An arginine on a strand of the CENP-V/GFA domain-containing protein from Methylomonas placed a positive charge beside a patch of nonpolar side chains. This site was the target of a 94-residue minibinder. Every structure and outcome described here was computed, and none was measured.

Target sequence: MSQFKGSCTCGAIRYELQTEPRLSFLCQCRQCQRITGTGHSAEFVASEKDTDISGELKFYELTADSGNTVTSGFCPTCGNPVLKKSSGYPGMLFFHAATLDNPTVFQPQTVFWGVSHQPWDYVNPDLELKQRT

Starting binder: GKGENVDYEELIKFVKEKFKKDAKSPEEARENIREVVKEVGKKYPDEALDSMETALVITDVLFDMVSEAGFKELGKEIYNTVEKIFEKLKEERN

Folding the sequences together gives this model.
Amino acid sequence: MSQFKGSCTCGAIRYELQTEPRLSFLCQCRQCQRITGTGHSAEFVASEKDTDISGELKFYELTADSGNTVTSGFCPTCGNPVLKKSSGYPGMLFFHAATLDNPTVFQPQTVFWGVSHQPWDYVNPDLELKQRT
Amino acid sequence: GKGENVDYEELIKFVKEKFKKDAKSPEEARENIREVVKEVGKKYPDEALDSMETALVITDVLFDMVSEAGFKELGKEIYNTVEKIFEKLKEERN
């Protein structure tokens, strides 16, 4: 049983990973900044087949410059973003770490999109930094 | 070229075919992971090796195979292993 379980703010959406995440990371891209409302996202990745989700997420879809479709999944009751999908990573879910019941289990490995870093935002400088991906 | 140059169904098949399931220790399983990742790196061009999509697809497939082989604790190491090997291969080619 995984320590990676969480919910939206109001509790209507809950999830639990059956395994450890495939990857945990921070992303400084502009889309992640807008979705989270701060300077970077904190995300962990799981295969859909290894996750249990209850409640009904609502989705908002964008087309990225790469041609990938990025889909933000959020709670329709409280608005909290919970996860996203990307057409570039079919079958995978990217959960927002801030929705974890115990966020201290989140241990990011890498920071992506350093080229979009905001000067007012702090990220741990010891993490491996990628300028894009 | 197009942004769709990697056929991920073929990549997944290649990883499954090349991954050795014979490890009897975590150290052997790590070597088997490294070996298949090197084989992928030899097969694909630098553009593919620069892709988080490619690295994550390989990670997802290997995560399952390594777990089925009895070494699930190694799953957390796979992504970084893929990235490090791909970086080294690209440096050797340039």
């Amino acid at each position: 049983m995984s320590q990676f379980k969480g919910s939206c703010t109001c509790g209507a959406i809950r999830y639990e990973l059956q395994t450890e995440p495939r990857l945990s990371f921070l992303c400084q891209c502009r889309q992640c900044q807008r979705i989270t409302g701060t300077g970077h996202s904190a995300e962990f990745v799981a295969s859909e087949k290894d996750t249990d989700i209850s409640g009904e997420l609502k989705f908002y879809e964008l087309t990225a410059d790469s041609g990938n479709t990025v889909t933000s999944g959020f709670c329709p009751t409280c608005g909290n973003p919970v996860l996203k999908k990307s057409s570039g990573y079919p079958g995978m879910l990217f959960f927002h770490a801030a929705t974890l019941d115990n966020p201290t289990v989140f241990q990011p490995q890498t920071v992506f999109w350093g080229v979009s870093h905001q000067p007012w935002d702090y990220v741990n400088p010891d993490l491996e930094l990628k300028q894009r991906t | 070229g197009k942004g769709e140059n990697v056929d991920y169904e073929e990549l997944i098949k290649f990883v499954k075919e090349k991954f050795k399931k014979d490890a009897k220790s975590p150290e052997e399983a790590r070597e088997n992971i490294r070996e298949v990742v090197k084989e992928v790196g030899k097969k694909y061009p630098d553009e593919a090796l620069d892709s988080m999509e490619t690295a994550l697809v390989i990670t997802d497939v290997l995560f399952d195979m390594v777990s089925e082989a009895g070494f699930k604790e190694l799953g957390k190491e796979i992504y970084n292993t893929v990235e490090k090997i791909f970086e080294k291969l690209k440096e050797e080619r340039n």

In the starting model, the binder's fourth helix set D60 and D64 against that arginine, R22, and L56 against the target's L23, Y89, M92 and F94. Its fifth helix supplied Y79, E83 and E87. Each round mutated the parent sequence, the best binder so far, and mutations were kept only if the variant ranked higher.

## Round 1: V57→F/Y79→I

Binder V57 grazed target M92, and Y79 rested on target L23. With V57→F/Y79→I introduced, the predicted verdict for binding was impairment. The variant could not be placed reliably, so added bulk at 57 and the lost ring at 79 both remained possible causes.

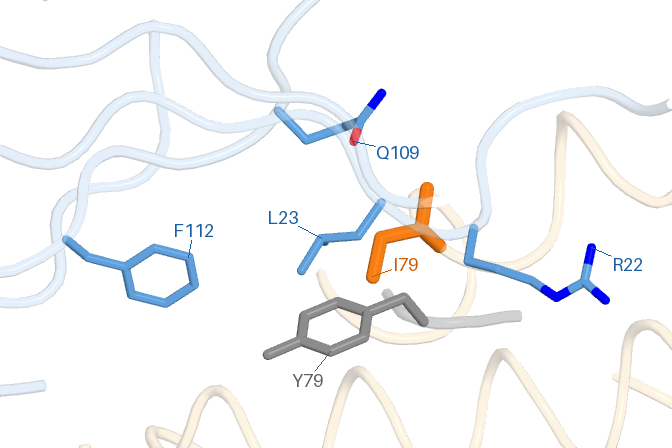
Y79→I near target R22, L23, Q109 and F112, with the old side chain gray, the new one orange and target residues blue. The close-ups each come from a single predicted structure, whose polar contacts are dashed; only those that persist from model to model count as bonds in the text.

## Round 2: A55→K

Binder A55, on the fourth helix, had no lasting contact with the target. Following A55→K, the complex was predicted to be more stable, and the mutation entered the parent sequence. The lysine found no steady partner either, while binder E83 came near the like-charged target E128. These contacts did not explain the gain.

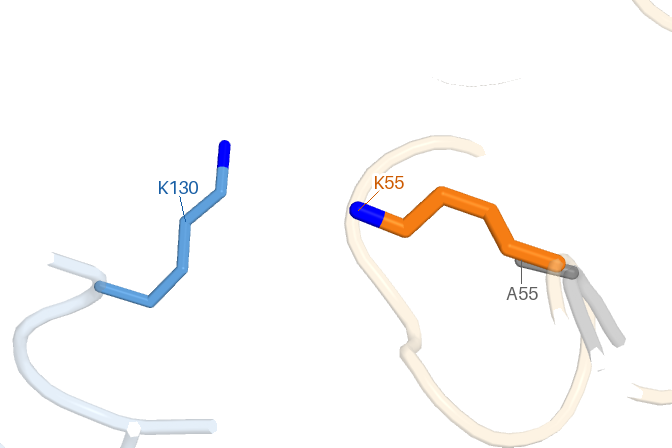
A55→K with target K130.

## Round 3: S51→N/F63→H

Binder S51 lay in a loop without a regular target partner, while F63 leaned on target T19 and R22. Predicted affinity following S51→N/F63→H decreased relative to the parent sequence. Histidine kept both contacts and hydrogen-bonded to R22, and N51 stayed unengaged. A more polar ring may have packed less well, though the loop mutation could have contributed.

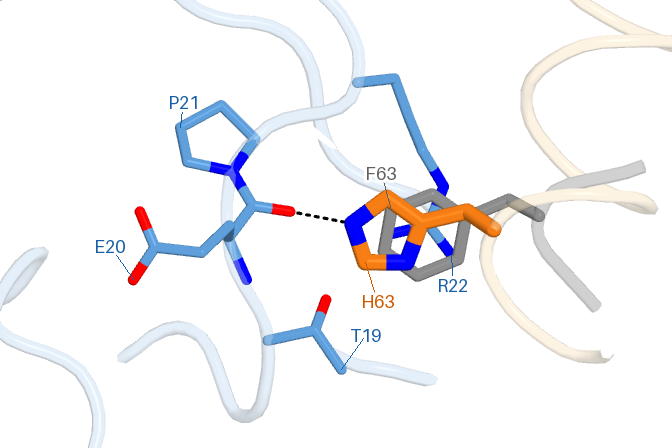
F63→H beside target T19, E20, P21 and R22.

## Round 4: D60→N/Y79→F

Binder D60 formed a salt bridge with target R22 and touched M92, while Y79 met target L23. D60→N/Y79→F fell into the class of compromised predicted affinity. N60 hydrogen-bonded to R22, F79 reached target F112 as well as L23, and binder E53 gained a hydrogen bond to target N68. These additions perhaps failed to repay the lost charge pair.

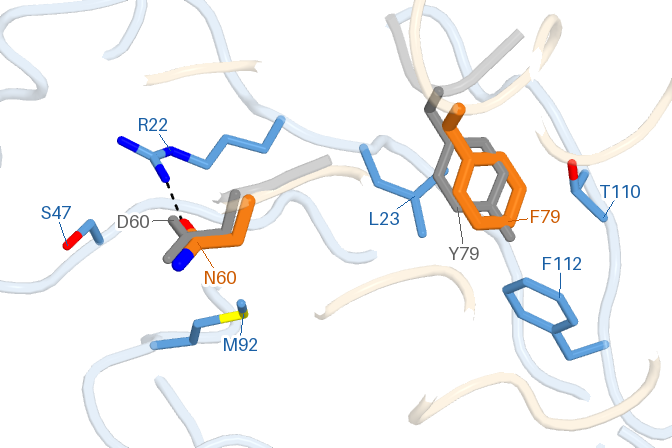
D60→N/Y79→F among target R22, L23, M92 and F112.

## Round 5: D60→S

The binder aspartate paired with target R22 was next replaced alone. Owing to D60→S, the modelled complex weakened. Serine touched R22 and made a backbone hydrogen bond with it, but neither it nor binder L56 reached target M92. A neutral hydrogen bond appeared to be a poor substitute for the salt bridge.

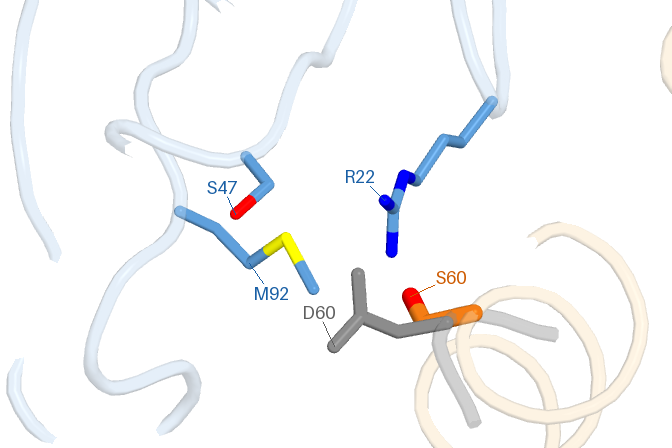
D60→S with target R22, S47 and M92.

## Round 6: L56→P/D64→Y

Binder L56 sat in the nonpolar patch, and D64 paired with target R22 and K49, close to target D50. Once L56→P/D64→Y was introduced, the computed verdict was severe impairment, and no dependable arrangement emerged. Proline tends to break helices and tyrosine lacks aspartate's charge, so either could have been responsible.

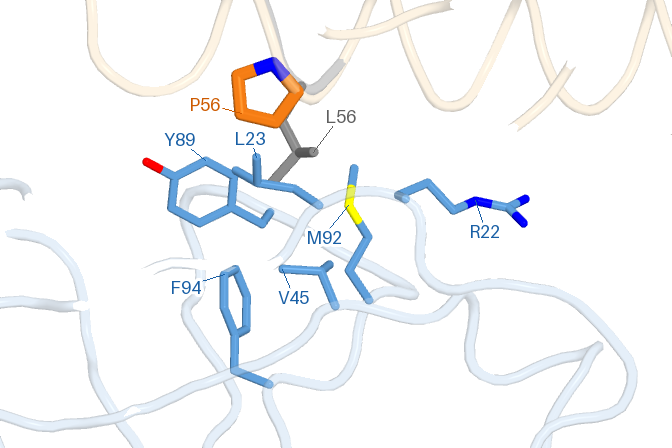
L56→P overlaid on the parent sequence's pose, near target L23, Y89, M92 and F94.

## Round 7: D60→N/F63→R

Binder D60 and F63 both met target R22, one by charge and the other by packing. Following D60→N/F63→R, the complex was predicted to be far less stable. Its geometry was uncertain, but removing an acid while adding a positive charge beside R22 plausibly turned attraction into repulsion.

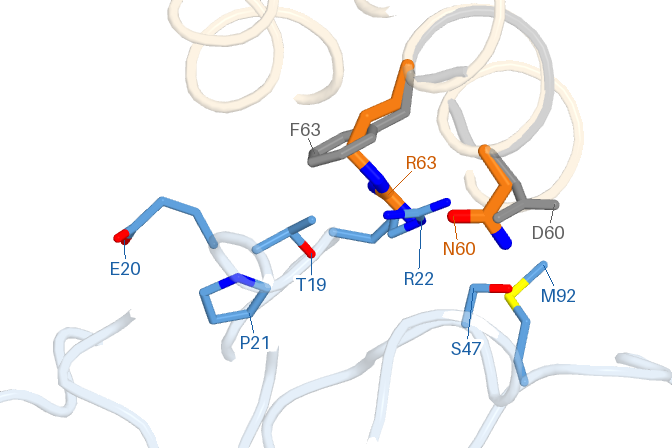
D60→N/F63→R overlaid on the parent sequence's pose, near target T19, R22 and M92.

## Round 8: D60→Y/F63→D

Here the binder's acid and aromatic ring at target R22 effectively traded places. Against the parent sequence, computed affinity following D60→Y/F63→D decreased sharply. No trustworthy placement resulted, suggesting that charge and ring were useful only in particular positions.

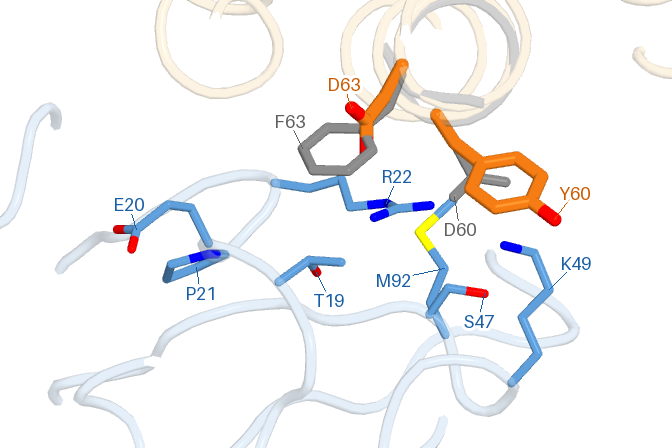
D60→Y/F63→D overlaid on the parent sequence's pose, near target T19, E20, R22 and K49.

## Round 9: D50→F/D64→V

The binder's own D50, on its third helix, brushed target T133, while D64 bridged target R22 and K49. Predicted affinity for D50→F/D64→V was classed as heavily compromised. The binding geometry was unresolved. Lost salt bridges offered a likely explanation, although the effect of F50 could not be separated.

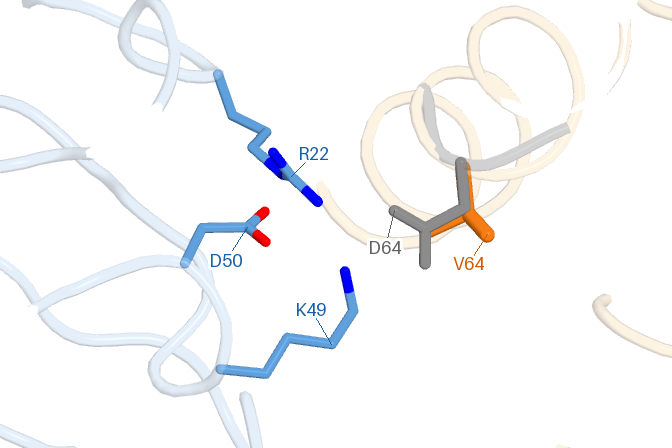
D64→V overlaid on the parent sequence's pose, near target R22, K49 and D50.

## Round 10: L56→F

Binder L56 nestled among target L23, Y89, M92 and F94. Owing to L56→F alone, the predicted complex weakened greatly and had no well-defined arrangement. Since phenylalanine is also nonpolar, the likely difficulty was shape, with a broad, rigid ring crowding a space that suited leucine.

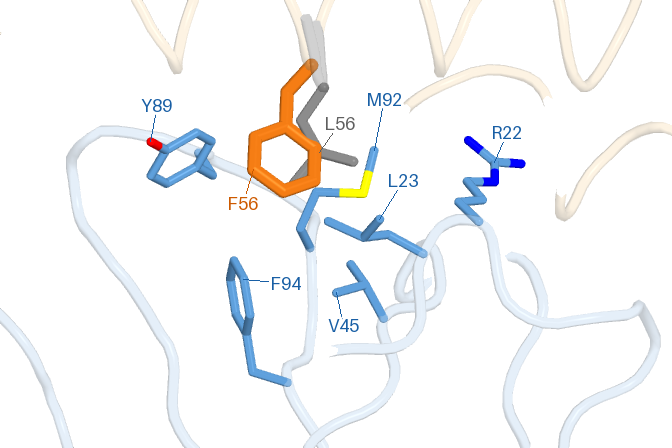
L56→F among target L23, V45, Y89, M92 and F94.

## Round 11: Y79→I/N80→S

On the binder's fifth helix, Y79 lay against target L23 and N80 skimmed target Q109. When Y79→I/N80→S was introduced, the predicted verdict was major impairment. As in round 1, a variant carrying I79 could not be positioned with confidence. This hinted that isoleucine covered the surface poorly, though it was never tested alone.

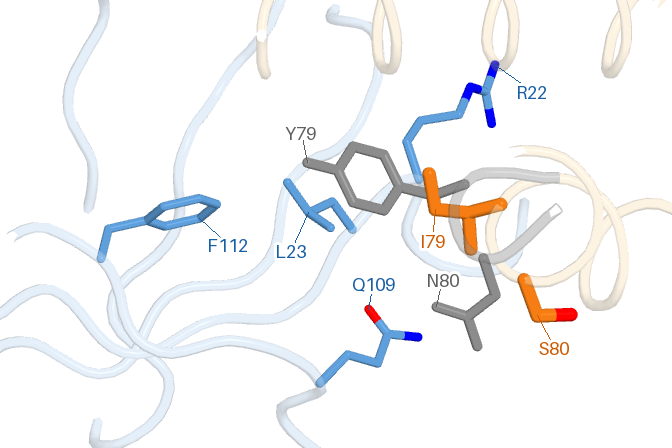
Y79→I/N80→S near target L23, Q109 and F112.

## Round 12: D64→S/N80→V

Binder D64 held target R22 and K49, whereas N80 scarcely reached target Q109. Following D64→S/N80→V, the modelled complex was much less stable, and its contacts could not be assigned. Serine is short and uncharged, so the missing acid seemed the likelier cause, although both mutations may have mattered.

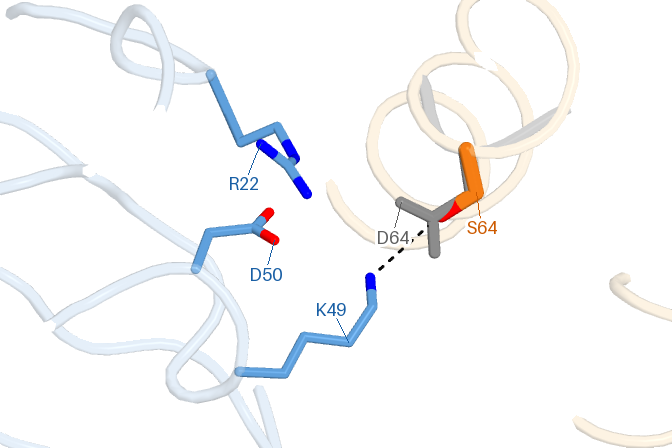
D64→S with target R22, K49 and D50.

## Round 13: L56→K

The binder leucine facing target L23, Y89, M92 and F94 gave way to a charged residue. Expected affinity following L56→K decreased from that of the parent sequence. The binder sat differently, with K56 touching target Y89 and F112 and making a backbone hydrogen bond to Y89. The cost of burying a charge probably drove the shift.

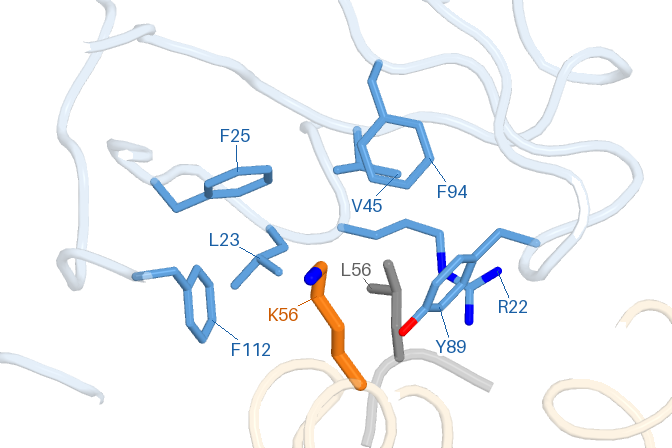
L56→K among target L23, Y89, F94 and F112.

## Round 14: F63→M

The ring of binder F63 spanned target T19 and R22. F63→M placed predicted affinity in the compromised class. Methionine retained only R22, binder L56 lost target M92, and binder D60 approached the like-charged target D50. A flexible chain apparently covered this surface less well than a flat ring.

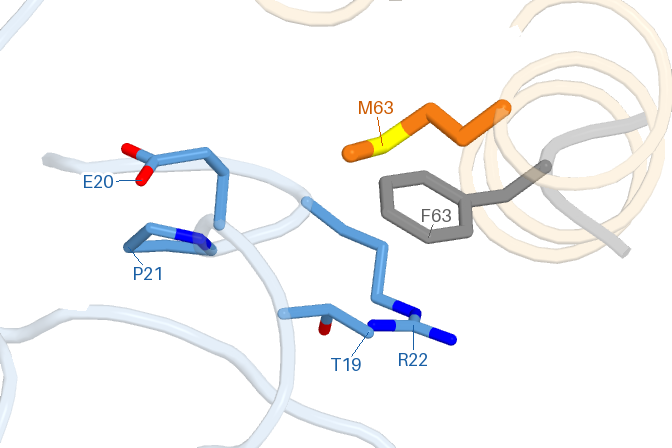
F63→M beside target T19, E20, P21 and R22.

## Round 15: E53→L/E87→K

Binder E53 lay on target G88 and Y89, and E87 made only glancing contact with target K130. Owing to E53→L/E87→K, the modelled complex strengthened greatly, and both mutations joined the parent sequence.

L53 kept the same partners, while K87 had no steady one. Binder D50, M52 and K55 gained contacts with target T133, and L56 lost target Y89 and M92. Leucine plausibly suited the glycine and aromatic ring better than an acid did, but removing negative charge near target E128 through K87 may also have helped.

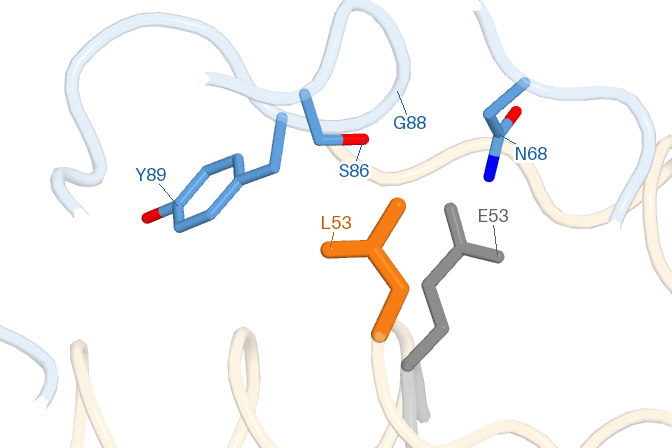
E53→L near target N68, S86, G88 and Y89.

## Round 16: T59→V/Y79→W

Binder T59 touched target R22, and Y79 touched target L23. With T59→V/Y79→W introduced, the predicted verdict was improvement, and both were carried forward.

Valine stayed against R22. Tryptophan spread over target L23, Q109 and F112 and hydrogen-bonded to T110. Nearby, binder L56 exchanged target L23 for M92, L53 lost target Y89, and K55 gave up its bond to target T133 and neared target K130. The larger ring offered a reasonable explanation, although valine's share was unknown.

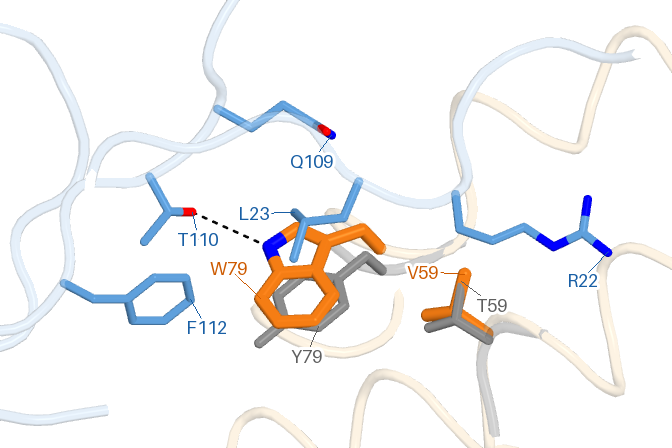
T59→V/Y79→W among target R22, L23, Q109, T110 and F112.

## Round 17: F63→L/D64→G

Binder F63 now covered target T19, E20 and R22, and D64 still paired with target R22 and K49. Following F63→L/D64→G, the complex was computed to be far less stable, without a credible binding geometry. Loss of the ring, loss of the charge and glycine's loosening of the helix could all have contributed.

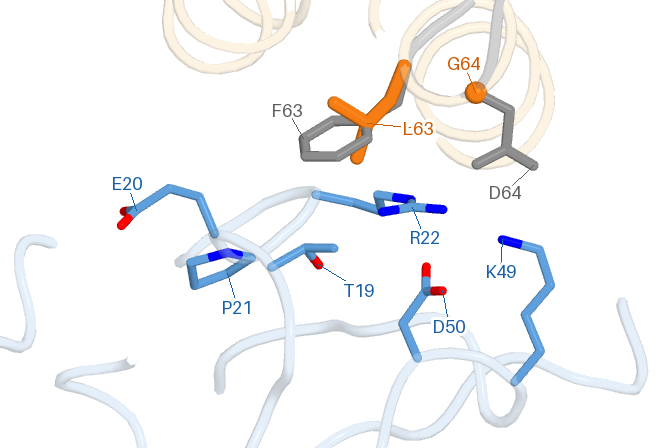
F63→L/D64→G overlaid on the parent sequence's pose, near target T19, E20, R22 and K49.

## Round 18: L53→R/D60→S

Binder L53 touched target G88, while D60 paired with target R22, hydrogen-bonded to Y89 and lay against M92. Relative to the parent sequence, predicted affinity following L53→R/D60→S decreased. R53 bonded to the backbone of G88 and touched Y89, but S60 made only a hydrogen bond to R22, and neighboring contacts shifted. As in round 5, the lost salt bridge was a probable cause.

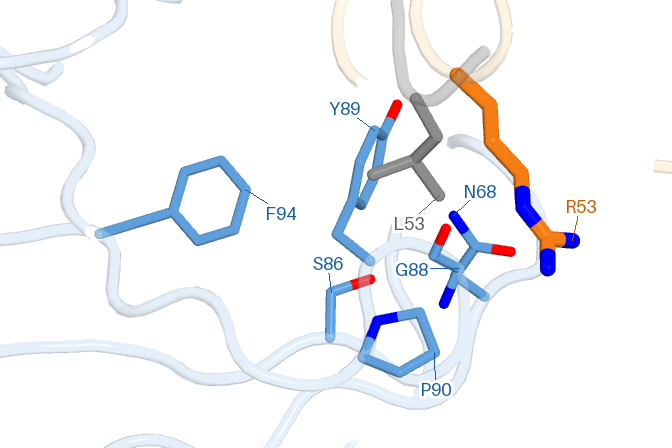
L53→R near target N68, S86, G88 and Y89.

## Round 19: V57→L

Binder V57 rested against target Y89. Computed affinity for V57→L was classed as compromised. Leucine kept that contact and binder M52 gained one with target F25, so the contacts left the decline unexplained.

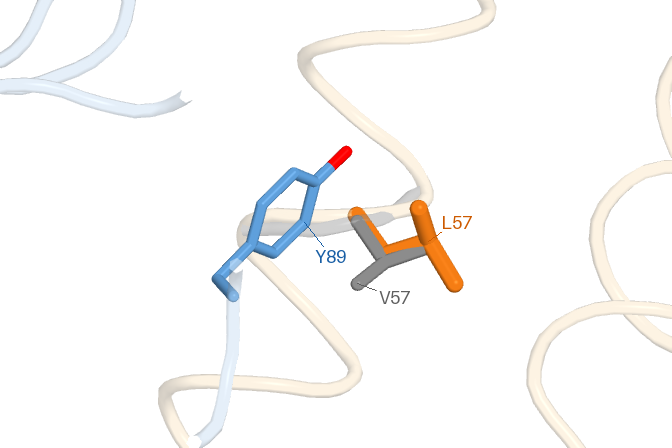
V57→L with target Y89.

## The resulting binder

The best design came from round 16. It carried E53→L/A55→K/T59→V/Y79→W/E87→K, ranked far above the start in predicted binding, and had a confidently modelled interface.

Final binder: GKGENVDYEELIKFVKEKFKKDAKSPEEARENIREVVKEVGKKYPDEALDSMLTKLVIVDVLFDMVSEAGFKELGKEIWNTVEKIFKKLKEERN

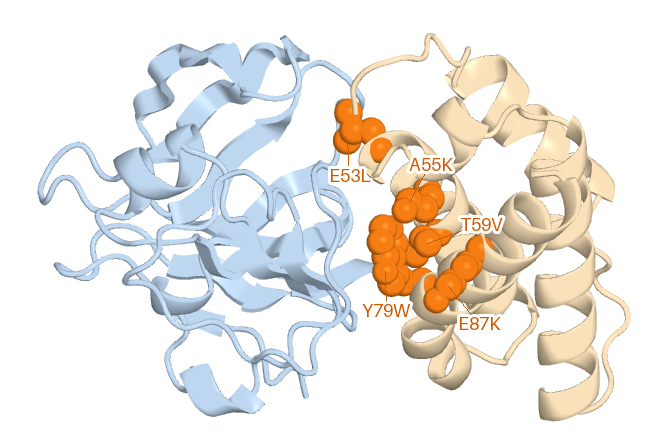
The final complex, with the target pale blue, the binder pale orange and side chains that differ from the start as orange spheres.

## What the target favored

The predictions favored a helix that surrounded target R22 with aspartates at binder positions 60 and 64 and phenylalanine at 63. Single mutations supported the choices at 60 and 63, whereas the case for 64, which also reached target K49, rested on paired changes. Position 56 called for leucine against target V45, M92 and F94, and valine was preferred to leucine at 57.

Around this core, the models favored leucine at 53 against target G88, together with lysine at 87, and tryptophan at 79 across target L23 and F112, together with valine at 59. Lysine at 55 helped for no evident reason. The changes to avoid, by these predictions, were neutralizing either aspartate, replacing the phenyl ring at 63, putting a ring, a charge or probably a proline at 56, and probably shrinking 79 to isoleucine.